The target is a DUF5753 domain-containing protein from Kitasatospora purpureofusca's near namesake, Kitasatospora purpeofusca.

Target sequence: MTRTTAQPSQPLAAMHHDFLALAEVTTDHRAFQPEIIWGELQTADYIRATYERLRRVMDVTDEDIDAAVITRLARGRLLGQDNRAYHVLLGEHAITTVVGGADVMRAQLRHLTDRLDTPGLRLGIIPFGAELEATVPGGFAIYNRVRVGIDSLVGPQTVTEMPLVKRFTAMFDLLTQSAAYGPDARALIEAAHDRL

Starting nanobody, numbered sequentially along the chain: QVQLQESGGGLVQAGGSLRLSCAASGRLPSNYFMAWFRQTPGKEREFVAAILLSDGLTLYADSVKGRLTISRGNAKNTVSLQMNVLKPDDTAVYYCAAFDVRSTSMPKYWGQGTQVTVSS

Co-folded model of the target and the binder:
Amino acid sequence: MTRTTAQPSQPLAAMHHDFLALAEVTTDHRAFQPEIIWGELQTADYIRATYERLRRVMDVTDEDIDAAVITRLARGRLLGQDNRAYHVLLGEHAITTVVGGADVMRAQLRHLTDRLDTPGLRLGIIPFGAELEATVPGGFAIYNRVRVGIDSLVGPQTVTEMPLVKRFTAMFDLLTQSAAYGPDARALIEAAHDRL
Amino acid sequence: QVQLQESGGGLVQAGGSLRLSCAASGRLPSNYFMAWFRQTPGKEREFVAAILLSDGLTLYADSVKGRLTISRGNAKNTVSLQMNVLKPDDTAVYYCAAFDVRSTSMPKYWGQGTQVTVSS
């Protein structure tokens, strides 16, 4: 008899390792991040700044932060490889919210514009004031259309029940209708950069 | 249990080159990264570069991209950092590290550091 064990909340440090393994086996990535830059597009300084702030409410060591930087950068190196597709939606809040101070955020926004033309990456930005075709309470990621990941204060949560995964996929598809891509996305990022 | 030994530090003029090496005294599993960090007095340790031992995946901090190159050596569990077009801002103690990014409960290993000084 084979049993699939339900996955409870994981320790913060274990999340880094699971996310790299998951990214390595995933060829179809969809991610919606309304308020923060998607992890695979983060610079080392941006990553460090987010974890330094998390230290205020969680026990996070310097070594945990170092591992998180390496793990997220490793996931980001998968972008542009053959047979990998990434469709990423950011809310405009993600590119206007300052993380790590102006210098760190400015470098992060330049990194986004440098990566806009990465093969296999579609980066959309949902601008302020856009009429949404769907509303969702928070961000999520869809892996190979069979797994949904959700980050929350109680830890990462995974959804693998197919009717629910299809619901998240349908919601993602509706959100794409409100997003700016290509030159329009670039203009939004550049405006956010210039306002720092 | 596993000890890391850095070598190759020293004094070099701005615009010059230096090659750092790091060797592990024991076996590291292939799922480990070997990495370089650096630190100047009074500042936090800064990530420089890393390489995954299994497939050679390389990672770089934005501040060193294009000037520094990490590579695996011919011997098992050795890495080097080729540093070109060095700037005074590259002056620091450089530390070799090795750790498993898939588990935080496994031992993390650090070298003693090697000084790099770039004169203007």

All structures and binding outcomes here are computed predictions, with no measurements behind them.

Q: What does V101Q, in the binder's CDR3, do?

A: The mutant ranks lower than its parent, the starting design. Val101 rests against target Ile70, and with glutamine there the binder has no reliable placement. A longer, polar side chain may be a poor match for that hydrophobic contact.

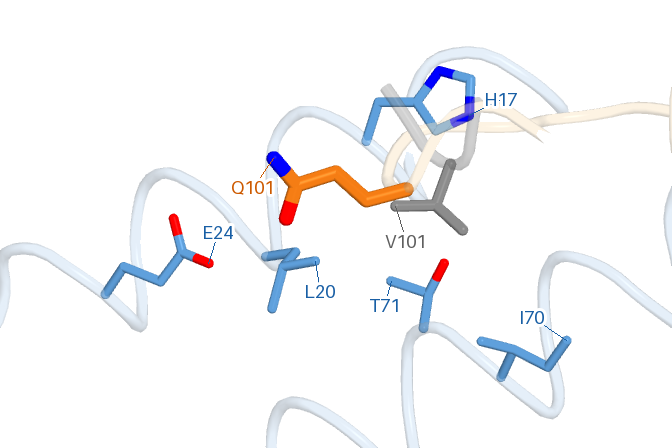
V101Q overlaid on the parent's pose, with the old side chain in gray, the new one in orange, and target residues including Leu20 and Ile70 in blue. Only one of the repeated predictions is pictured each time, with dashes for its possible hydrogen bonds; a bond that most other predictions lack is treated as absent in the text.

Q: How does L59D, in CDR2, fare?

A: It is predicted to bind more weakly. Leu59 lies against Ile70, Leu73, Ala74 and Arg77 along a target helix, while the mutant's position is uncertain. Aspartate could in principle pair with the arginine, but burying a charge on this mostly nonpolar patch probably costs more than it returns.

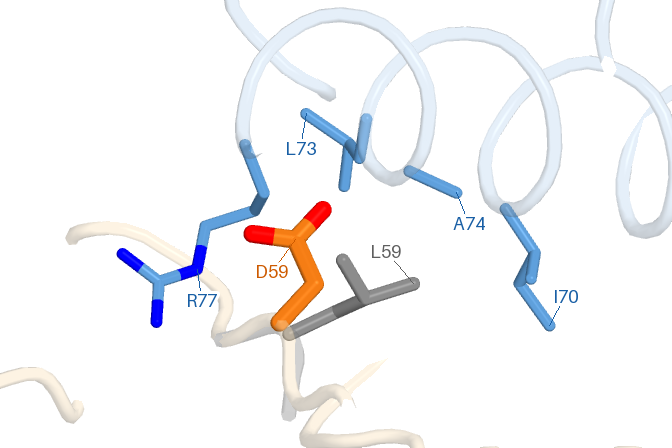
L59D overlaid on the parent's pose, beside target Ile70, Leu73, Ala74 and Arg77.

Q: What about L59G/R102M, spanning CDR2 and CDR3?

A: The calculation disfavors the pair and yields no dependable complex. Glycine removes the leucine's contacts with the helix, and methionine cannot keep the salt bridge from binder Arg102 to target Glu24. Either loss could be responsible.

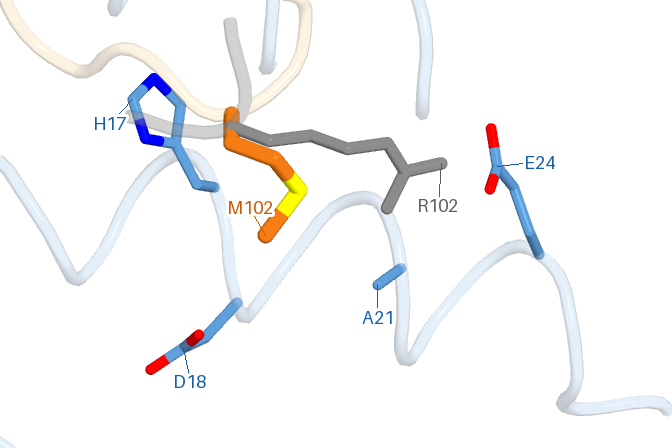
R102M overlaid on the parent's pose, near target His17, Asp18, Ala21 and Glu24.

Q: What happens with F99L/R102I, both in CDR3?

A: Predicted affinity is lower. In the parent, Phe99 presses against target Ala67 and Ile70, and Arg102 pairs with target Glu24. The mutant gives up both the ring and the charge, and its placement is too uncertain to show which matters more.

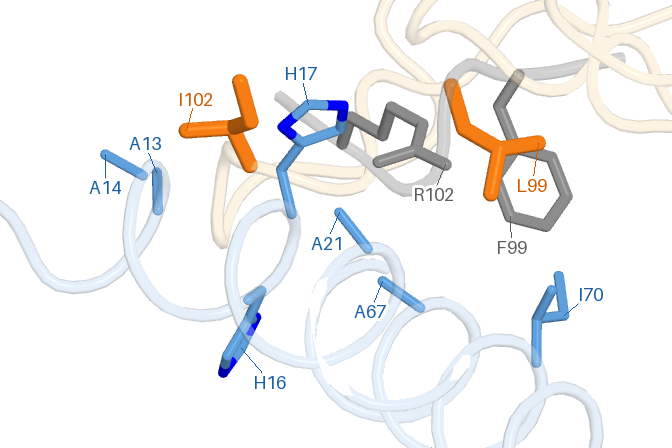
F99L/R102I, with target residues including His17, Ala67 and Ile70.

Q: How does CDR2 respond to A50G/L57I?

A: The modelled interaction gets weaker. Binder Ala50 touches target Ile70 and binder Leu57 leans on target Arg77, but no clear binding mode emerges for the mutant. Losing a methyl group or moving a side-chain branch might loosen the fit.

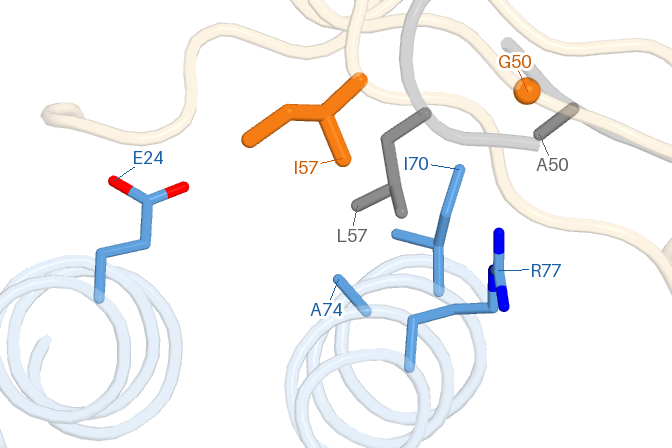
A50G/L57I, with target Glu24, Ile70, Ala74 and Arg77.

Q: And F99M on its own?

A: This mutant ranks lower, so the starting design remains the parent. Methionine is hydrophobic, yet the binder cannot be placed reliably with it. Greasiness alone seems insufficient against target Ala67 and Ile70, where the flat, rigid ring of Phe99 may fit better.

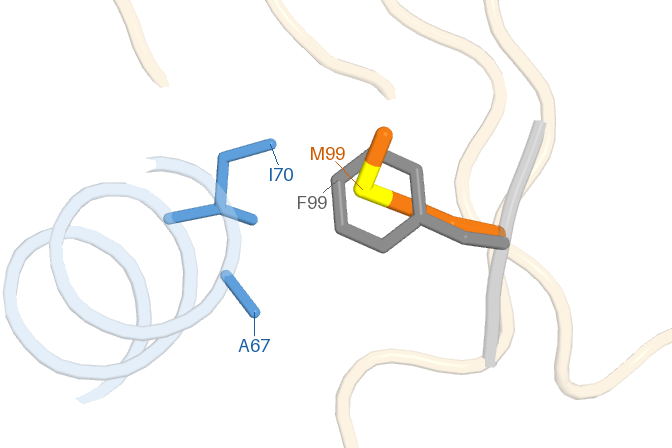
F99M overlaid on the parent's pose, beside target Ala67 and Ile70.

Q: What comes of F33Y/K108S, in CDR1 and CDR3?

A: The mutant is predicted to bind more tightly and becomes the parent. Tyr33 keeps the phenylalanine's contact with target Ile70, while Ser108 only grazes target Glu63, which the lysine lay against.

Elsewhere, binder Phe47 gains contact with target Ala44, and binder Thr104 with target Ala14, although binder Arg45 comes near the like-charged target Arg48. The broader contact may explain the gain, but neither substitution can be credited alone.

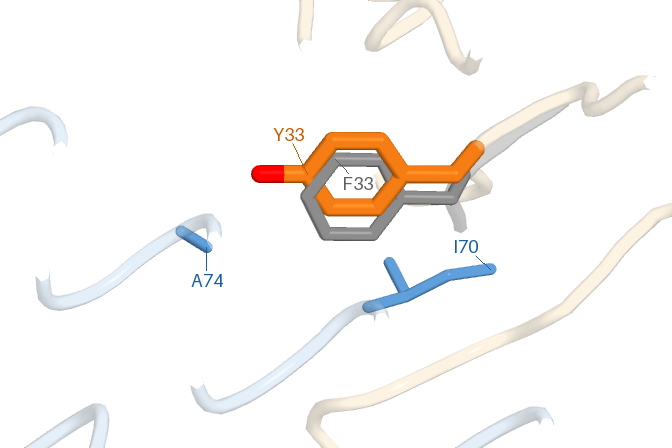
F33Y, with target Ile70 and Ala74.

Q: What is the effect of F99W/S108K, in CDR3?

A: Predicted affinity is far lower. The parent's Phe99 sits against target Asp66, Ala67 and Ile70, and tryptophan may be too bulky for that spot. However, the mutant also restores lysine where Ser108 skims target Glu63, and it has no trustworthy pose, so the cause stays open.

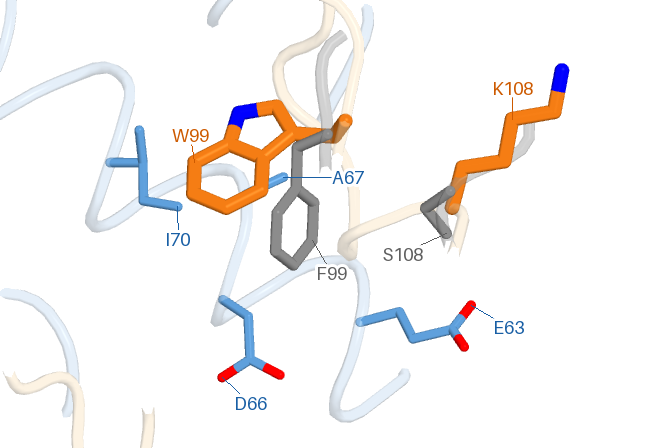
F99W/S108K overlaid on the parent's pose, near target Glu63, Asp66, Ala67 and Ile70.

Q: Where does L57N, in CDR2, land?

A: It ranks higher and is carried forward. Leucine in this parent and asparagine in the mutant both just brush target Arg77. Binder Tyr33 gains contact with target Ala74, while the backbone hydrogen bonds linking binder Asp100, Val101 and Arg102 to target His17 disappear. These contacts do not readily explain the improvement.

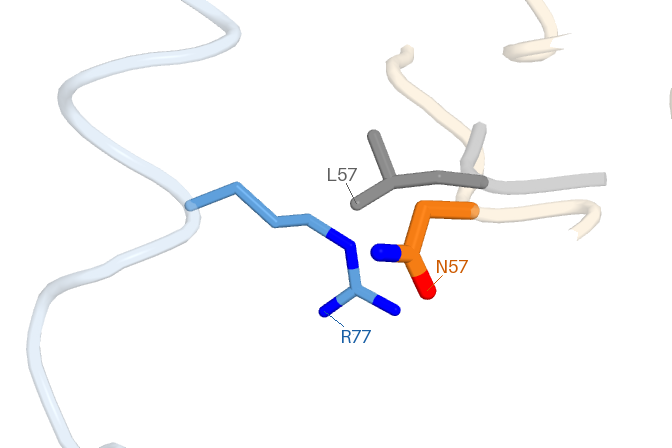
L57N, with target Arg77.

Q: How about R102Y/T104L, in CDR3?

A: The mutant is predicted to bind more weakly. Tyr102 trades the arginine's salt bridge to target Glu24 for a hydrogen bond, and lies against that residue and target Leu20. Leu104 touches target Ala13 and His17, but the backbone hydrogen bond to His17 seen with threonine is gone. The added packing apparently fails to repay the lost polar interactions.

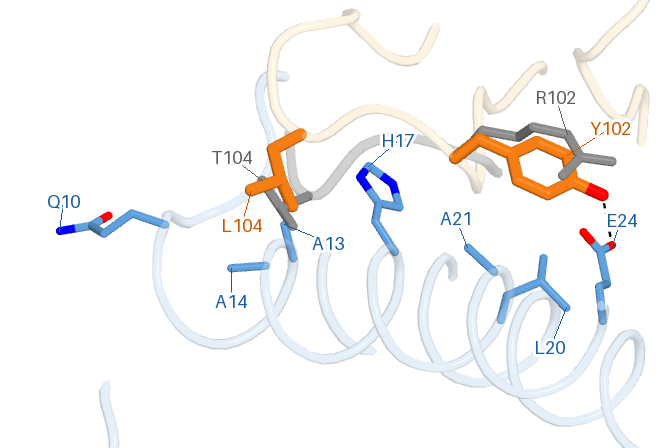
R102Y/T104L, with target residues including Ala13, His17, Leu20 and Glu24.

Q: What does P107Q, further along CDR3, do?

A: The modelled interaction gets much stronger, making this the new parent. Pro107 has no consistent contact with the target, whereas Gln107 meets target Thr5.

The binder also shifts its pose. Its Met106 gains contacts with target Pro8 and Ala13, its Arg102 forms a backbone hydrogen bond to target His17, and its Phe99 leaves target Ala67. Proline restricts the backbone, so replacing it plausibly frees the loop to settle along the target's N-terminal stretch.

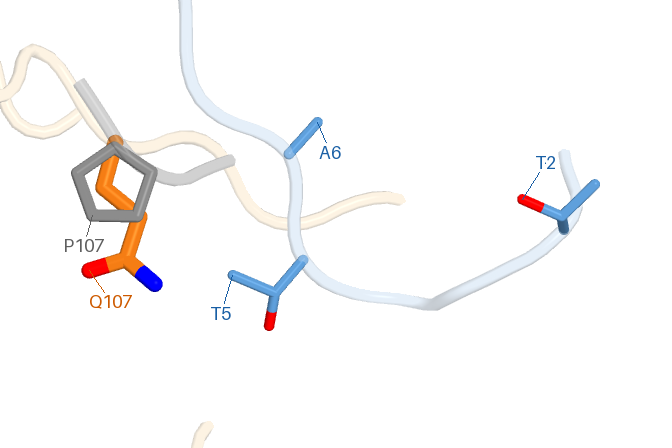
P107Q, with target Thr2, Thr5 and Ala6.

Q: How does Y33I/Y109H, in CDR1 and CDR3, compare?

A: The calculation favors it, and both substitutions are kept. Ile33 retains the tyrosine's contact with target Ile70 but not Ala74. His109 hydrogen-bonds to target Thr5, which Tyr109 simply rested against.

Binder Leu59 lets go of target Ala74 and Arg77, and that arginine gains a contact with binder Leu52 and a salt bridge with binder Asp55. The backbones of binder Thr104 and target Ala14 also form a hydrogen bond. The new polar pairings may drive the gain, though the two substitutions cannot be separated.

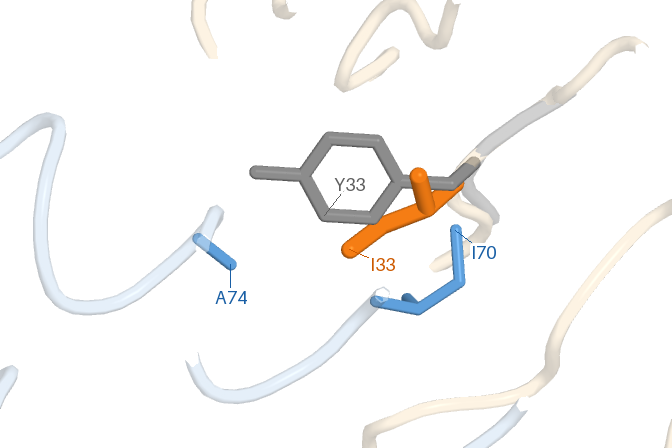
Y33I, with target Ile70 and Ala74.

Q: What happens with F99I, in CDR3?

A: It ranks far lower. Phe99 lies against target Asp66 and Ile70, whereas Ile99 meets Ala67 and Ile70. Binder Thr104 loses its backbone bond to target Ala14, and binder Gln107 leaves target Thr5. Binder Arg102 regains its salt bridge with target Glu24 but also approaches the like-charged target Arg77. The ring may therefore help position the whole loop in a way that branched isoleucine cannot.

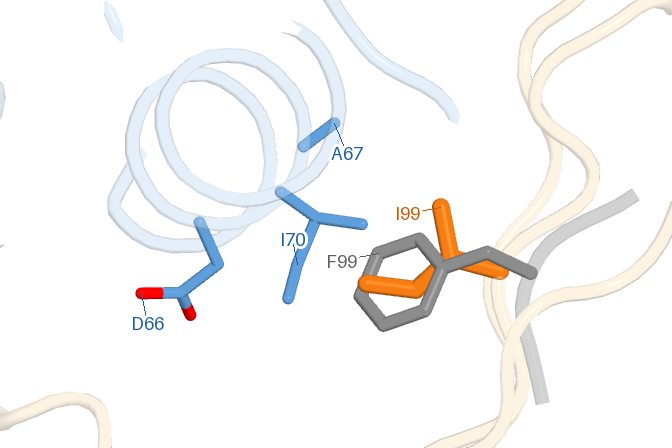
F99I, with target Asp66, Ala67 and Ile70.

Q: What about D55Y/T104Q, in CDR2 and CDR3?

A: The mutant is predicted to bind much more weakly. Asp55 forms a salt bridge with target Arg77, which Tyr55 hardly reaches. Gln104 keeps the threonine's contacts with target Ala14 and His17 and adds a hydrogen bond to target Asp18. The lost charge pair is the likelier cause, although neither substitution is tested alone.

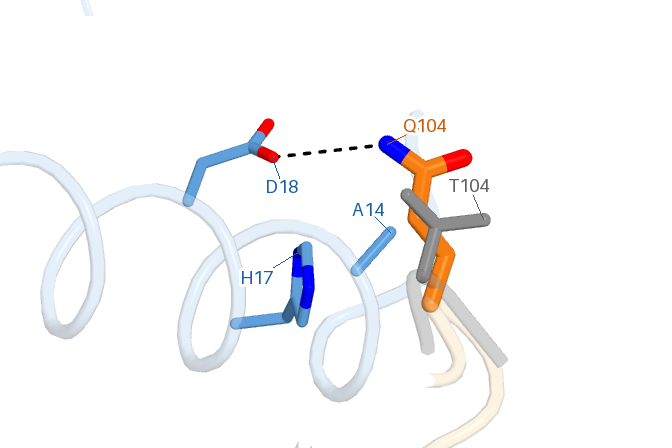
T104Q, with target Ala14, His17 and Asp18.

Q: How does CDR3 take V101P/S105G?

A: Predicted affinity is lower, and the parent stays. Val101 sits against target Leu20, while Pro101 only skims it and His17. Position 105 makes glancing contacts as either serine or glycine. Binder Thr104 loses its backbone bond to target Ala14, and binder Met106 leaves target Pro8 and Ala13. Stiffening one point of the loop while loosening another may distort it.

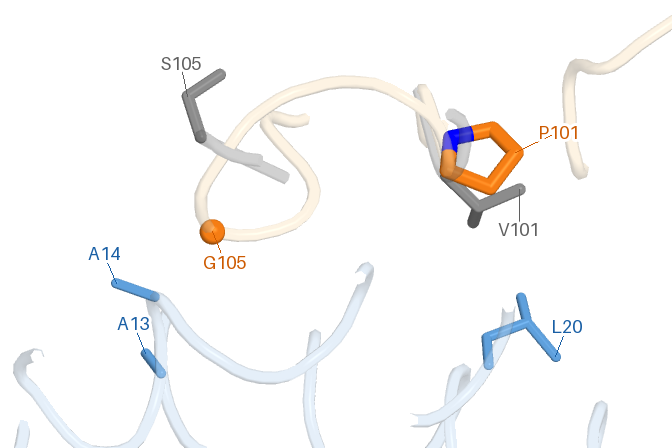
V101P/S105G, with the parent overlaid on the mutant's pose, near target Ala13, Ala14 and Leu20.

The best design overall carries F33I/L57N/P107Q/K108S/Y109H. It ranks far higher than the start, and its interface is predicted with confidence.

Final sequence: QVQLQESGGGLVQAGGSLRLSCAASGRLPSNYIMAWFRQTPGKEREFVAAILLSDGNTLYADSVKGRLTISRGNAKNTVSLQMNVLKPDDTAVYYCAAFDVRSTSMQSHWGQGTQVTVSS

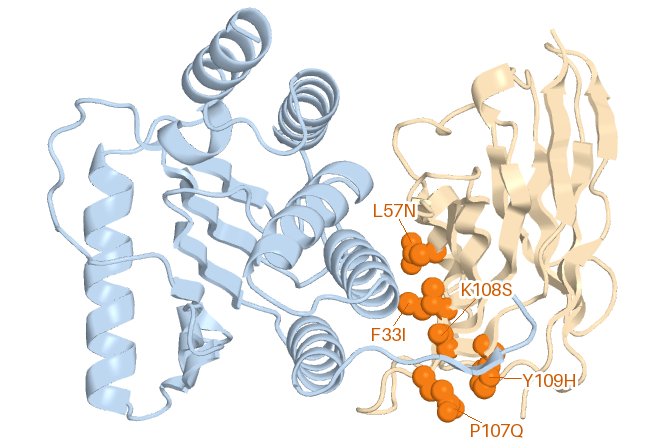
The final complex, with the target in pale blue, the binder in pale orange, and side chains that differ from the start as orange spheres.

So what does this target want? The predictions favor a hydrophobic surface against target Ile70 and Leu73, supplied by binder Ile33, Phe37, Phe47, Leu59 and Phe99. Phenylalanine at 99 is the clearest preference, since every mutant replacing it ranks lower. Around that core, the favored design pairs opposite charges: binder Asp55 with target Arg77, and binder Arg45 with target Glu63 and Asp66.

The predictions also favor a CDR3 that follows the target's N-terminal region. Binder Val101 and Met106 provide nonpolar contact, the polar Gln107 and His109 meet target Thr5, and binder Thr104, Ser108 and neighboring framework Trp110 bond backbone to backbone with target Ala14, Ala6 and Thr4, respectively.

In the binder, the calculations argue against proline at 107, aspartate at 59 and glutamine at 101. With less certainty, because the evidence comes from double mutants, they also disfavor removing the charges at 55 and 102 or introducing glycine or proline into the contacting loops.